# Mutants of a minibinder against a SigE family sigma factor

The target was a SigE family RNA polymerase sigma factor from Actinomycetes.

Target sequence: MHATVYVGPLFVSGPTAWDADQALDQLYAAHWRALVRLGVLLVHDVSLAEEIVQDSFVAVHGRWRRLRDPERALAYLRQTVVNRSRSALRHQGVVERHAAREKPVTVAPGADHEVMADDRRERVLDALRALPGRQREVLALRYYSELSEAEIADALGISRGAVKSHASRGAAALRVTLSDYLEDRS

Starting binder: MSKMDELQERFEELARRAKTAAQLFKIAIYNWLFFHGRARADKMSEEEKKEFEKEFEEILDKLEKEL

A model of the two together, with the target as the first chain:
């Protein structure tokens, strides 16, 4: 049993100075919450997003020998979260078609004041949910994860031009949805 | 008024001040994350609640500076 090095991320030349568990514990502590929130933006379900992110850390653990750089590991985590979110949504689509009458998880109305305020917020988020999957992913990575076009392209495995196109189309669709709110603002 | 209520009001005030769809969309993303995180506050320790509130207050400060 080895003593734990109590320091931040370490650069290692081989497996003997650090192991995957220690590196991943540090990545988990630093990024778990942000990755879950990314997943929630993609699948609109907190419990499912938590499962996806947990599975993504398991996947990174298996690949740590190739991903010894914390920035590469984080990029792989984001890519894995996106890919598993896509798969989860495809599974939900199959289930929803078979169970057609079940309503999605809804926020029950609380006080009347919350319903009125939530209507505006909920329309914006419903617009995000209604976007084609690539557009939703690009916008979440751009505005929430604050990634550059190059970083988004890497995370999604698409060209930078495709990222720009998806972002432009997604923003245009949201502008249509949001135009009434912007015109009514003081 | 609770701290959580104060933060929610700040999200609404910033949304009213937004001048572009991009600004409004970014505010709405964080407002939604705040709303759902707040709904889980009963599962947080007091320390976790304070960290949550501090995190979103800092997010709101950043959003306000970007307007």
């Amino acid at each position: 049993m080895h003593a734990t090095v109590y320091v931040g991320p370490l650069f290692v030349s081989g497996p003997t100075a650090w192991d995957a568990d220690q590196a991943l514990d540090q990545l988990y502590a630093a990024h778990w919450r942000a990755l879950v929130r990314l997943g929630v933006l993609l699948v609109h379900d907190v419990s499912l997003a938590e499962e996806i992110v947990q599975d993504s850390f398991v996947a990174v653990h298996g690949r740590w020998r190739r991903l010894r750089d914390p920035e590469r590991a984080l990029a792989y985590l984001r890519q894995t979260v996106v890919n598993r979110s896509r798969s989860a949504l495809r599974h939900q689509g199959v289930v929803e078609r078979h169970a057609a009458r079940e309503k999605p998880v809804t926020v029950a109305p609380g006080a009347d004041h919350e319903v009125m305020a939530d209507d505006r917020r909920e329309r914006v988020l419903d617009a995000l949910r209604a976007l084609p999957g690539r557009q939703r992913e690009v916008l979440a990575l751009r505005y929430y994860s604050e990634l550059s076009e190059a970083e988004i392209a890497d995370a999604l495995g698409i060209s930078r031009g495709a990222v720009k196109s998806h972002a432009s189309r997604g923003a245009a669709a949201l502008r249509v949805t949001l135009s009434d709110y912007l015109e009514d603002r003081s | 008024m609770s701290k959580m209520d104060e933060l929610q009001e700040r999200f609404e005030e910033l949304a009213r001040r937004a001048k572009t769809a991009a600004q409004l969309f970014k505010i709405a993303i964080y407002n939604w994350l705040f709303f759902h995180g707040r709904a889980r506050a009963d599962k947080m320790s007091e320390e976790e609640k304070k960290e949550f509130e501090k995190e979103f207050e800092e997010i709101l400060d950043k959003l306000e500076k970007e307007l």

All structures and outcomes described here were computed predictions, untested by experiment.

## 1. Y30V

The Y30V mutant was predicted to lose affinity for the target. The mutation replaced an aromatic ring in the binder's second helix with a small branched side chain. Neither mutant nor parent could be placed reliably on the target, so no contact explained the loss.

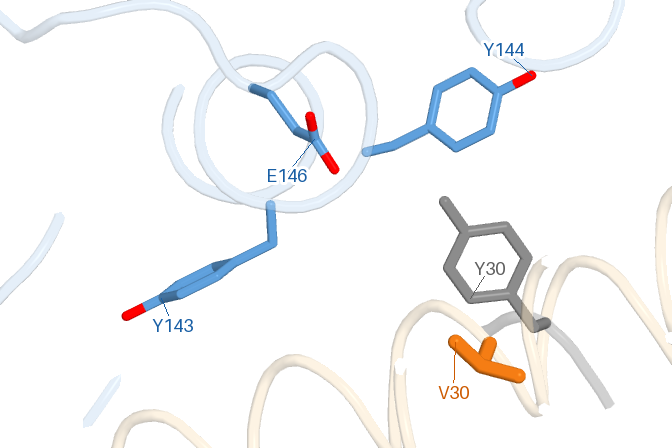
Y30V near target Y143, Y144 and E146, with the old side chain gray, the new one orange and target residues blue. The close-ups each come from a single predicted structure, whose polar contacts are dashed; the description keeps to bonds found in a majority of the models.

## 2. K26E

Predicted affinity for the K26E mutant went down. This charge reversal in helix 2 again left the binding mode uncertain, with no contacts to interpret. The starting design remained the parent.

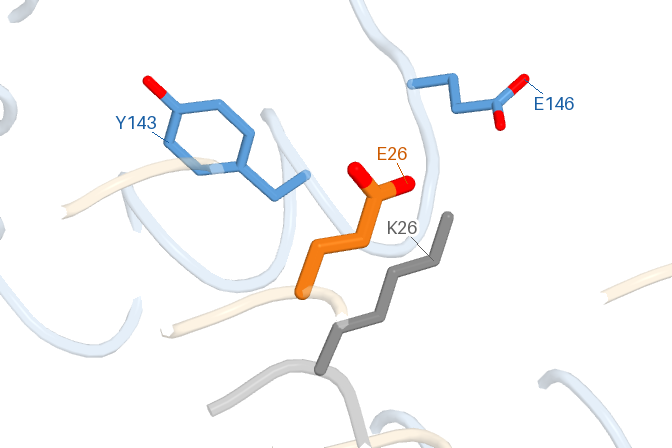
K26E with target Y143 and E146.

## 3. F25A

In silico, the F25A mutant's affinity improved greatly over the parent's. The binder now adopted a well-defined position, with A25 of helix 2 resting against target Y143 and A171. The phenyl ring had probably been too bulky to let the helix settle there, whereas a methyl group allowed a close approach. This mutant became the parent.

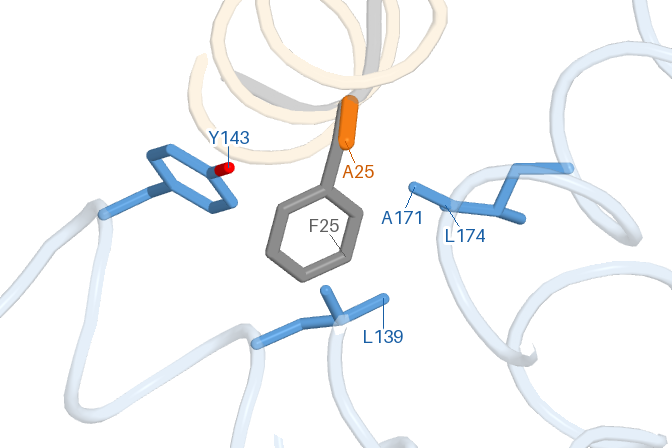
F25A, with the old binder overlaid on the new pose, beside target L139, Y143, A171 and L174.

## 4. L24E and A39L

Together, L24E and A39L sharply reduced predicted affinity. In helix 2, L24 had lain against target R175 and L178; glutamate formed a salt bridge with R175 but lost L178. Position 39, previously without a steady partner, now grazed target R121 and L125, and binder H36 lost target H44. An ion pair may have been poor compensation for nonpolar packing, although neither mutation was tested alone.

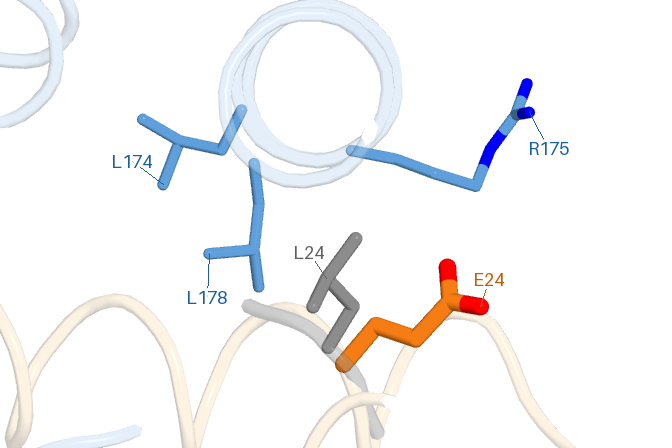
L24E with target L174, R175 and L178.

## 5. E12D and A39I

The mutant carrying E12D and A39I was expected to lose affinity. In helix 1, the shorter aspartate kept the hydrogen bond and packing with target Y181, but lost L182 and switched its salt bridge from target R185 to R120. Neither residue at position 39 made steady contact. Reduced reach at position 12 was a plausible cause, but an effect of A39I could not be excluded.

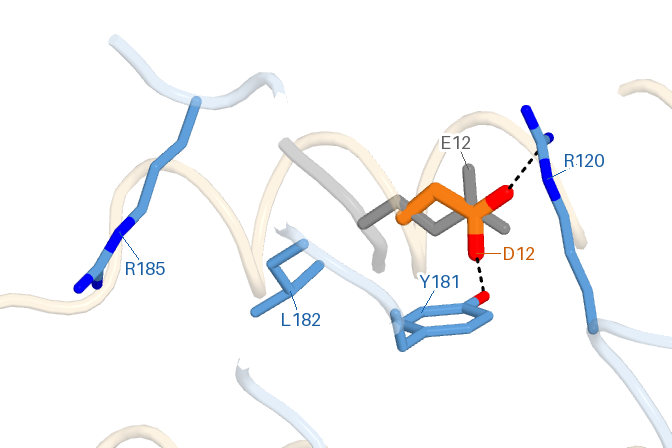
E12D with target R120, Y181, L182 and R185.

## 6. A21D

Predicted affinity for the A21D mutant stayed about the same. At the beginning of helix 2, aspartate preserved the contact with target A171 and added a salt bridge to R175. The cost of stripping water from the charges may have offset their attraction. The parent kept A21.

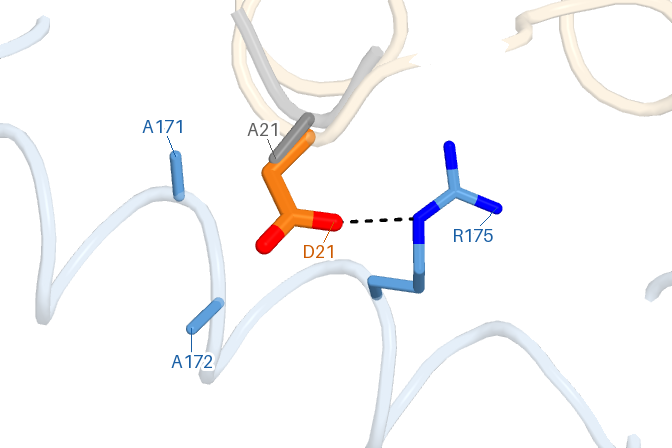
A21D with target A171, A172 and R175.

## 7. Q8F

In silico, the Q8F mutant's affinity declined steeply. Q8, in helix 1, had only brushed target Y181, and phenylalanine found no steady partner. Binder E12, however, lost its hydrogen bond and packing with Y181, and binder A15 lost target L182. The damage therefore seemed indirect, arising from a change in how helix 1 met the target.

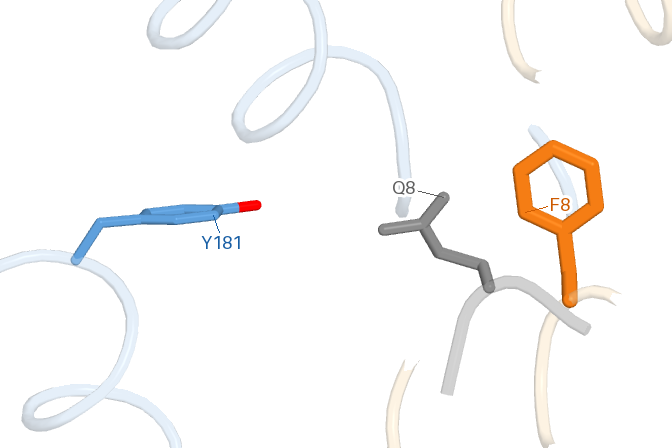
Q8F with target Y181.

## 8. W32A and F35L

The W32A and F35L mutations together enhanced predicted affinity. In helix 2, W32 had pressed against target L41, H44, L125, L128 and R136, whereas alanine only skimmed L41, V124, L125 and L128. L35 retained the phenylalanine's contacts with target R121 and L125. Binder K19 gained a backbone hydrogen bond to target R175 and binder N31 reached target V124, although binder A15 lost target L182. Less bulk may have let the helix seat better, but the two contributions were not separated. Both mutations were carried forward.

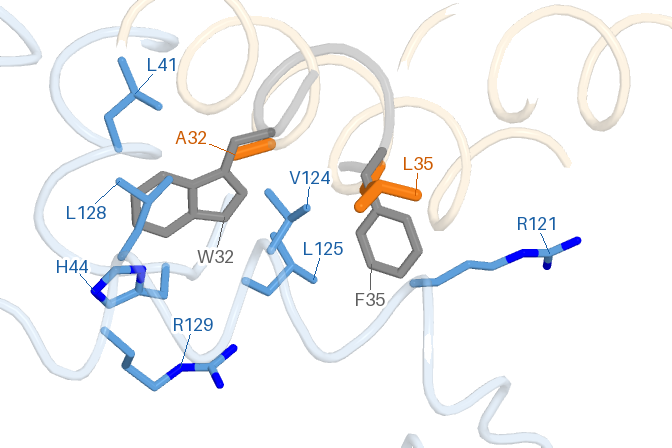
W32A and F35L with target L41, H44, R121, V124, L125 and L128.

## 9. I29Y

The I29Y mutant was predicted to lose much of the new parent's affinity. I29, midway along helix 2, had occupied a hydrophobic patch formed by target L41, L139 and A140. Tyrosine stayed against L41 and hydrogen-bonded to its backbone, but gave up the other two. The long, polar-tipped ring apparently fitted this patch poorly.

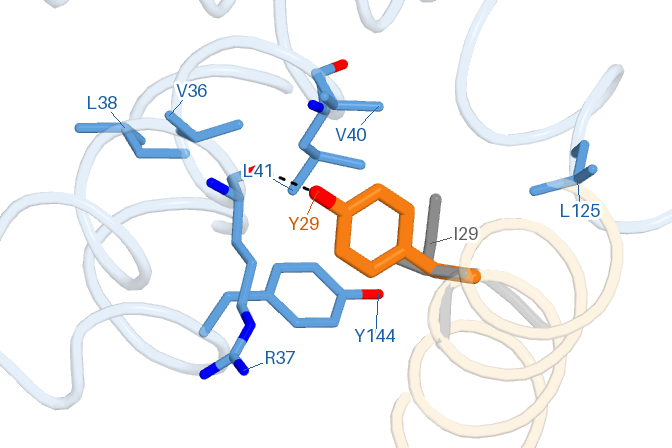
I29Y, with the old binder overlaid on the new pose, near target R37, V40, L41 and Y144.

## 10. R16K

Predicted affinity for the R16K mutant was essentially unchanged. In helix 1, arginine had leaned on target L182 while lying near the positive R185. Lysine weakened the packing but avoided the like charge, effects that may have cancelled. R16 was retained.

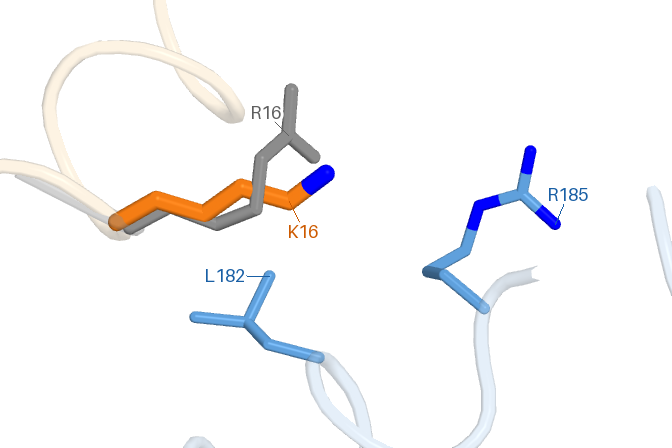
R16K with target L182 and R185.

## 11. D5H

In silico, the D5H mutant's affinity was on par with the parent's. Histidine gave up a salt bridge between helix 1 and target R121 and made no lasting contact in return, suggesting that this ion pair contributed little. The mutation was not adopted.

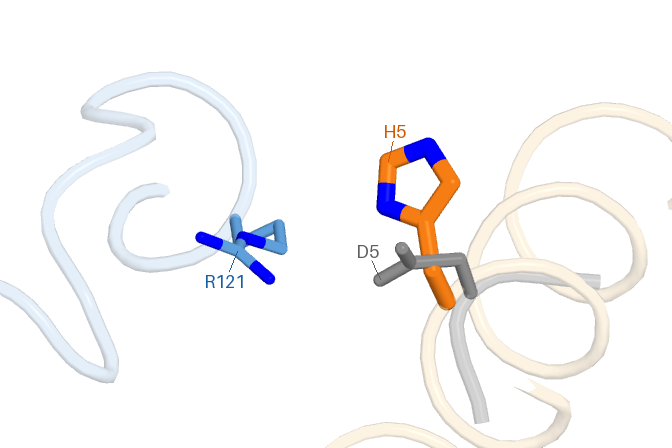
D5H with target R121.

## 12. F56Y

The F56Y mutation was neutral with respect to predicted affinity. In helix 3, tyrosine touched target R37 more lightly than phenylalanine had, while binder Q8 and L33 picked up target R121 and V40, respectively. These small shifts appeared to balance, and F56 stayed.

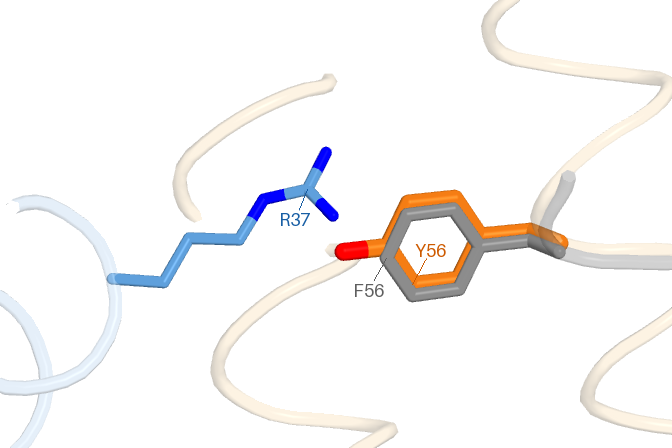
F56Y with target R37.

## 13. R16H and L33W

The mutant combining R16H and L33W was expected to bind far more weakly. H16 lay against target L182 and R185. In helix 2, W33 kept the leucine's contacts with target R37 and Y144 but lost L41. Binder K19, L24 and A25 also lost their respective contacts with target R175, L178 and Y143. The large indole may have displaced the helix, though the pairing left the cause uncertain.

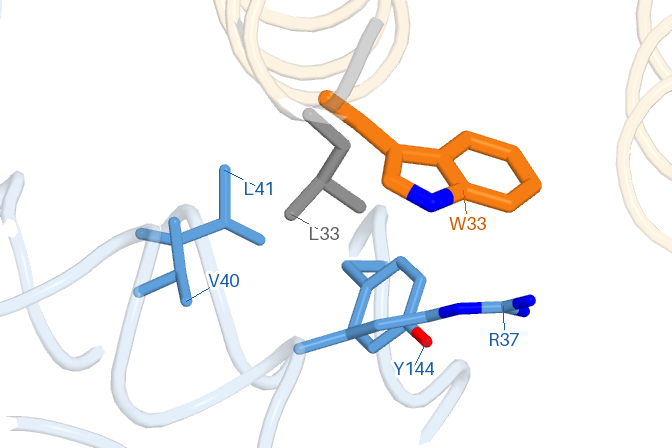
L33W with target R37, V40, L41 and Y144.

## 14. R38W and E55W

Predicted affinity for the mutant with R38W and E55W held about level. W38 removed a positive charge near target R121 but scarcely touched that residue. In helix 3, W55 exchanged salt bridges with target R33 and R37 for packing against R37, which binder F56 no longer reached. Relief of repulsion may have balanced the lost attraction. Neither mutation was kept.

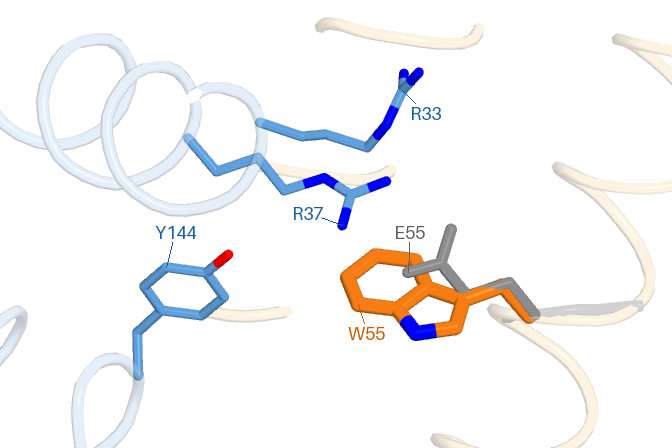
E55W with target R33, R37 and Y144.

## 15. A21Y

In silico, the A21Y mutant's affinity roughly matched the parent's. Tyrosine extended the alanine's contact with target A171 to A172 and R175, but binder K19 lost its hydrogen bond to R175 and binder L24 lost target L178. The site seemed to accommodate a ring without net benefit, and the parent was unchanged.

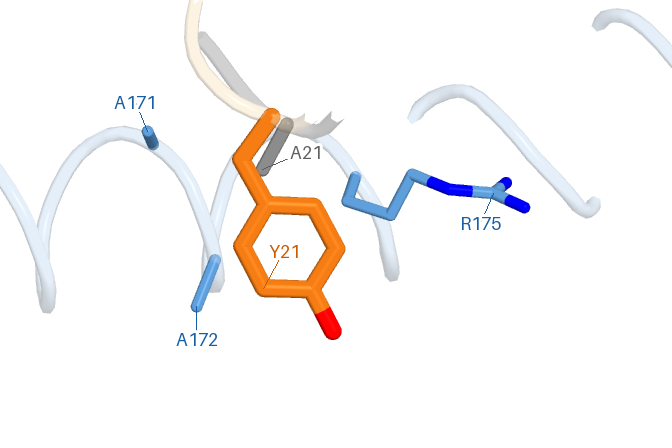
A21Y with target A171, A172 and R175.

## 16. I29V and Y30R

The I29V and Y30R mutations together reduced predicted affinity. V29 kept target L41 and L139, lost A140, and gained Y143 and Y144. Y30 had rested on target Y144, whereas arginine hydrogen-bonded to the backbone of Y143 and paired with E146. The new polar contacts perhaps failed to make up for altered packing, but either mutation could have been responsible.

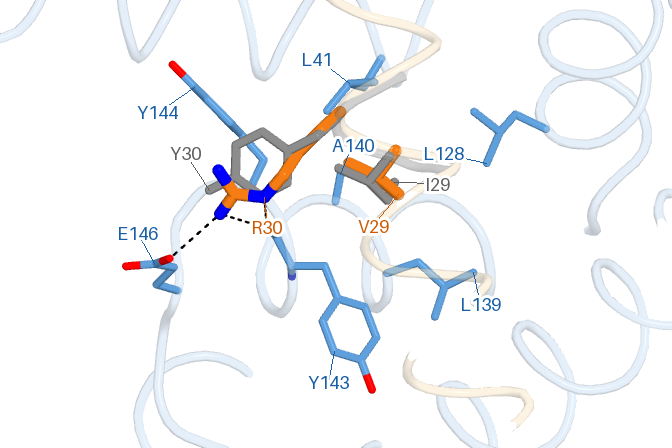
I29V and Y30R with target L41, L139, A140, Y143, Y144 and E146.

## 17. A25W and R38Y

The mutant carrying A25W and R38Y was predicted to suffer a large loss of affinity. W25 added target L128, L131 and L174 to the alanine's partners L139, Y143 and A171, while Y38 replaced a like charge near target R121 with a glancing contact. Binder K19, A21 and K26 lost their respective contacts with target R175, A171 and Y143. Although A25W was not tested alone, the result agreed with F25A in suggesting that bulk here hindered seating of the helix.

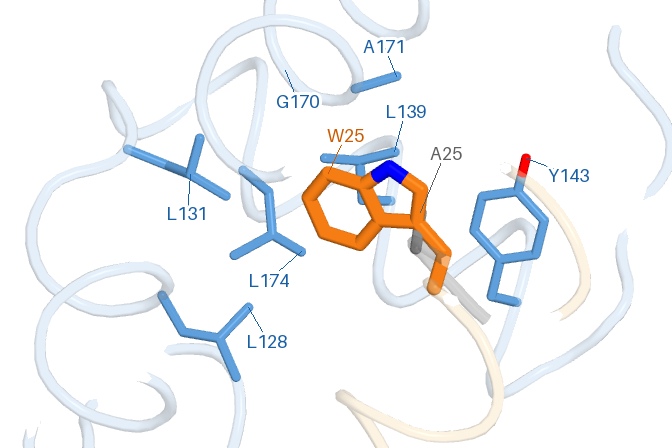
A25W with target L128, L131, L139, Y143, A171 and L174.

## 18. N31F

Predicted affinity for the N31F mutant stayed about the same. Asparagine and phenylalanine both lay against target V124, so the larger ring on helix 2 apparently found no further surface to use. N31 was retained.

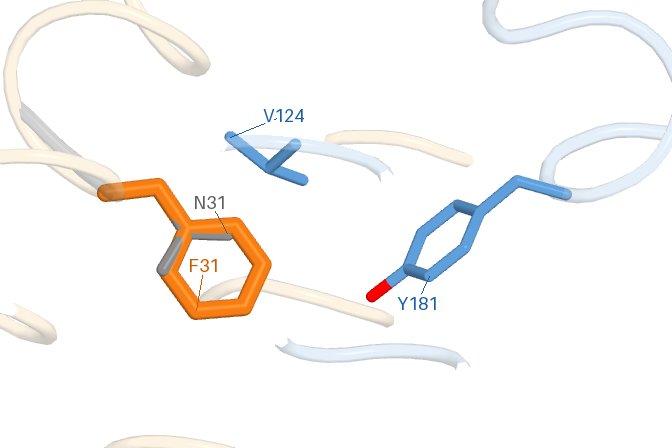
N31F with target V124 and Y181.

## The best design and what the target favored

The best design was the mutant from trial 8, carrying F25A, W32A and F35L. It had a confidently modelled interface and far better predicted binding than the start.

Final binder: MSKMDELQERFEELARRAKTAAQLAKIAIYNALFLHGRARADKMSEEEKKEFEKEFEEILDKLEKEL

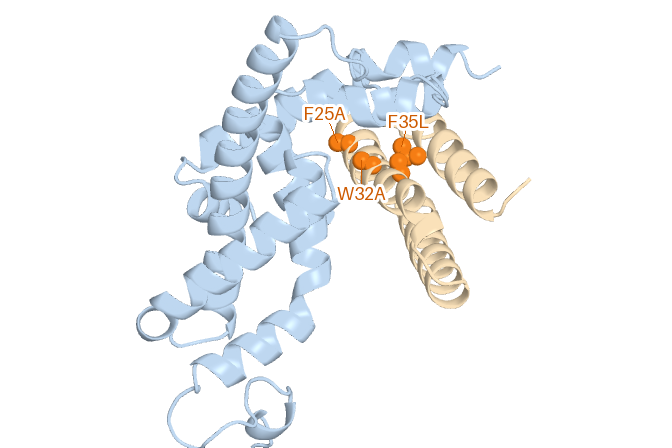
The final complex, with the target pale blue, the binder pale orange and side chains that differ from the start as orange spheres.

The predictions favored a binder whose second helix lay close against a largely nonpolar target surface. This meant alanine at position 25, facing target L139, Y143 and A171, and the smaller pair A32 and L35 near target L125. Aliphatic side chains supplied much of the remaining packing: L24 against target R175 and L178, I29 against L41, L139 and A140, and L33 against R37, L41 and Y144. Binder Y30 rested on target Y144, and binder E12 hydrogen-bonded to target Y181. Support for E12, L24 and L33 came only from double mutants.

Binder positions 5, 21, 31 and 56 tolerated the mutations tried without predicted gain, and the same held for R16K and for R38W with E55W. The predictions disfavored aromatic rings at positions 8, 25 and 29, and probably 33, as well as glutamate at 26 and valine at 30 in the starting design. Added contacts and salt bridges generally appeared to matter less than side chains sized to let the helices settle.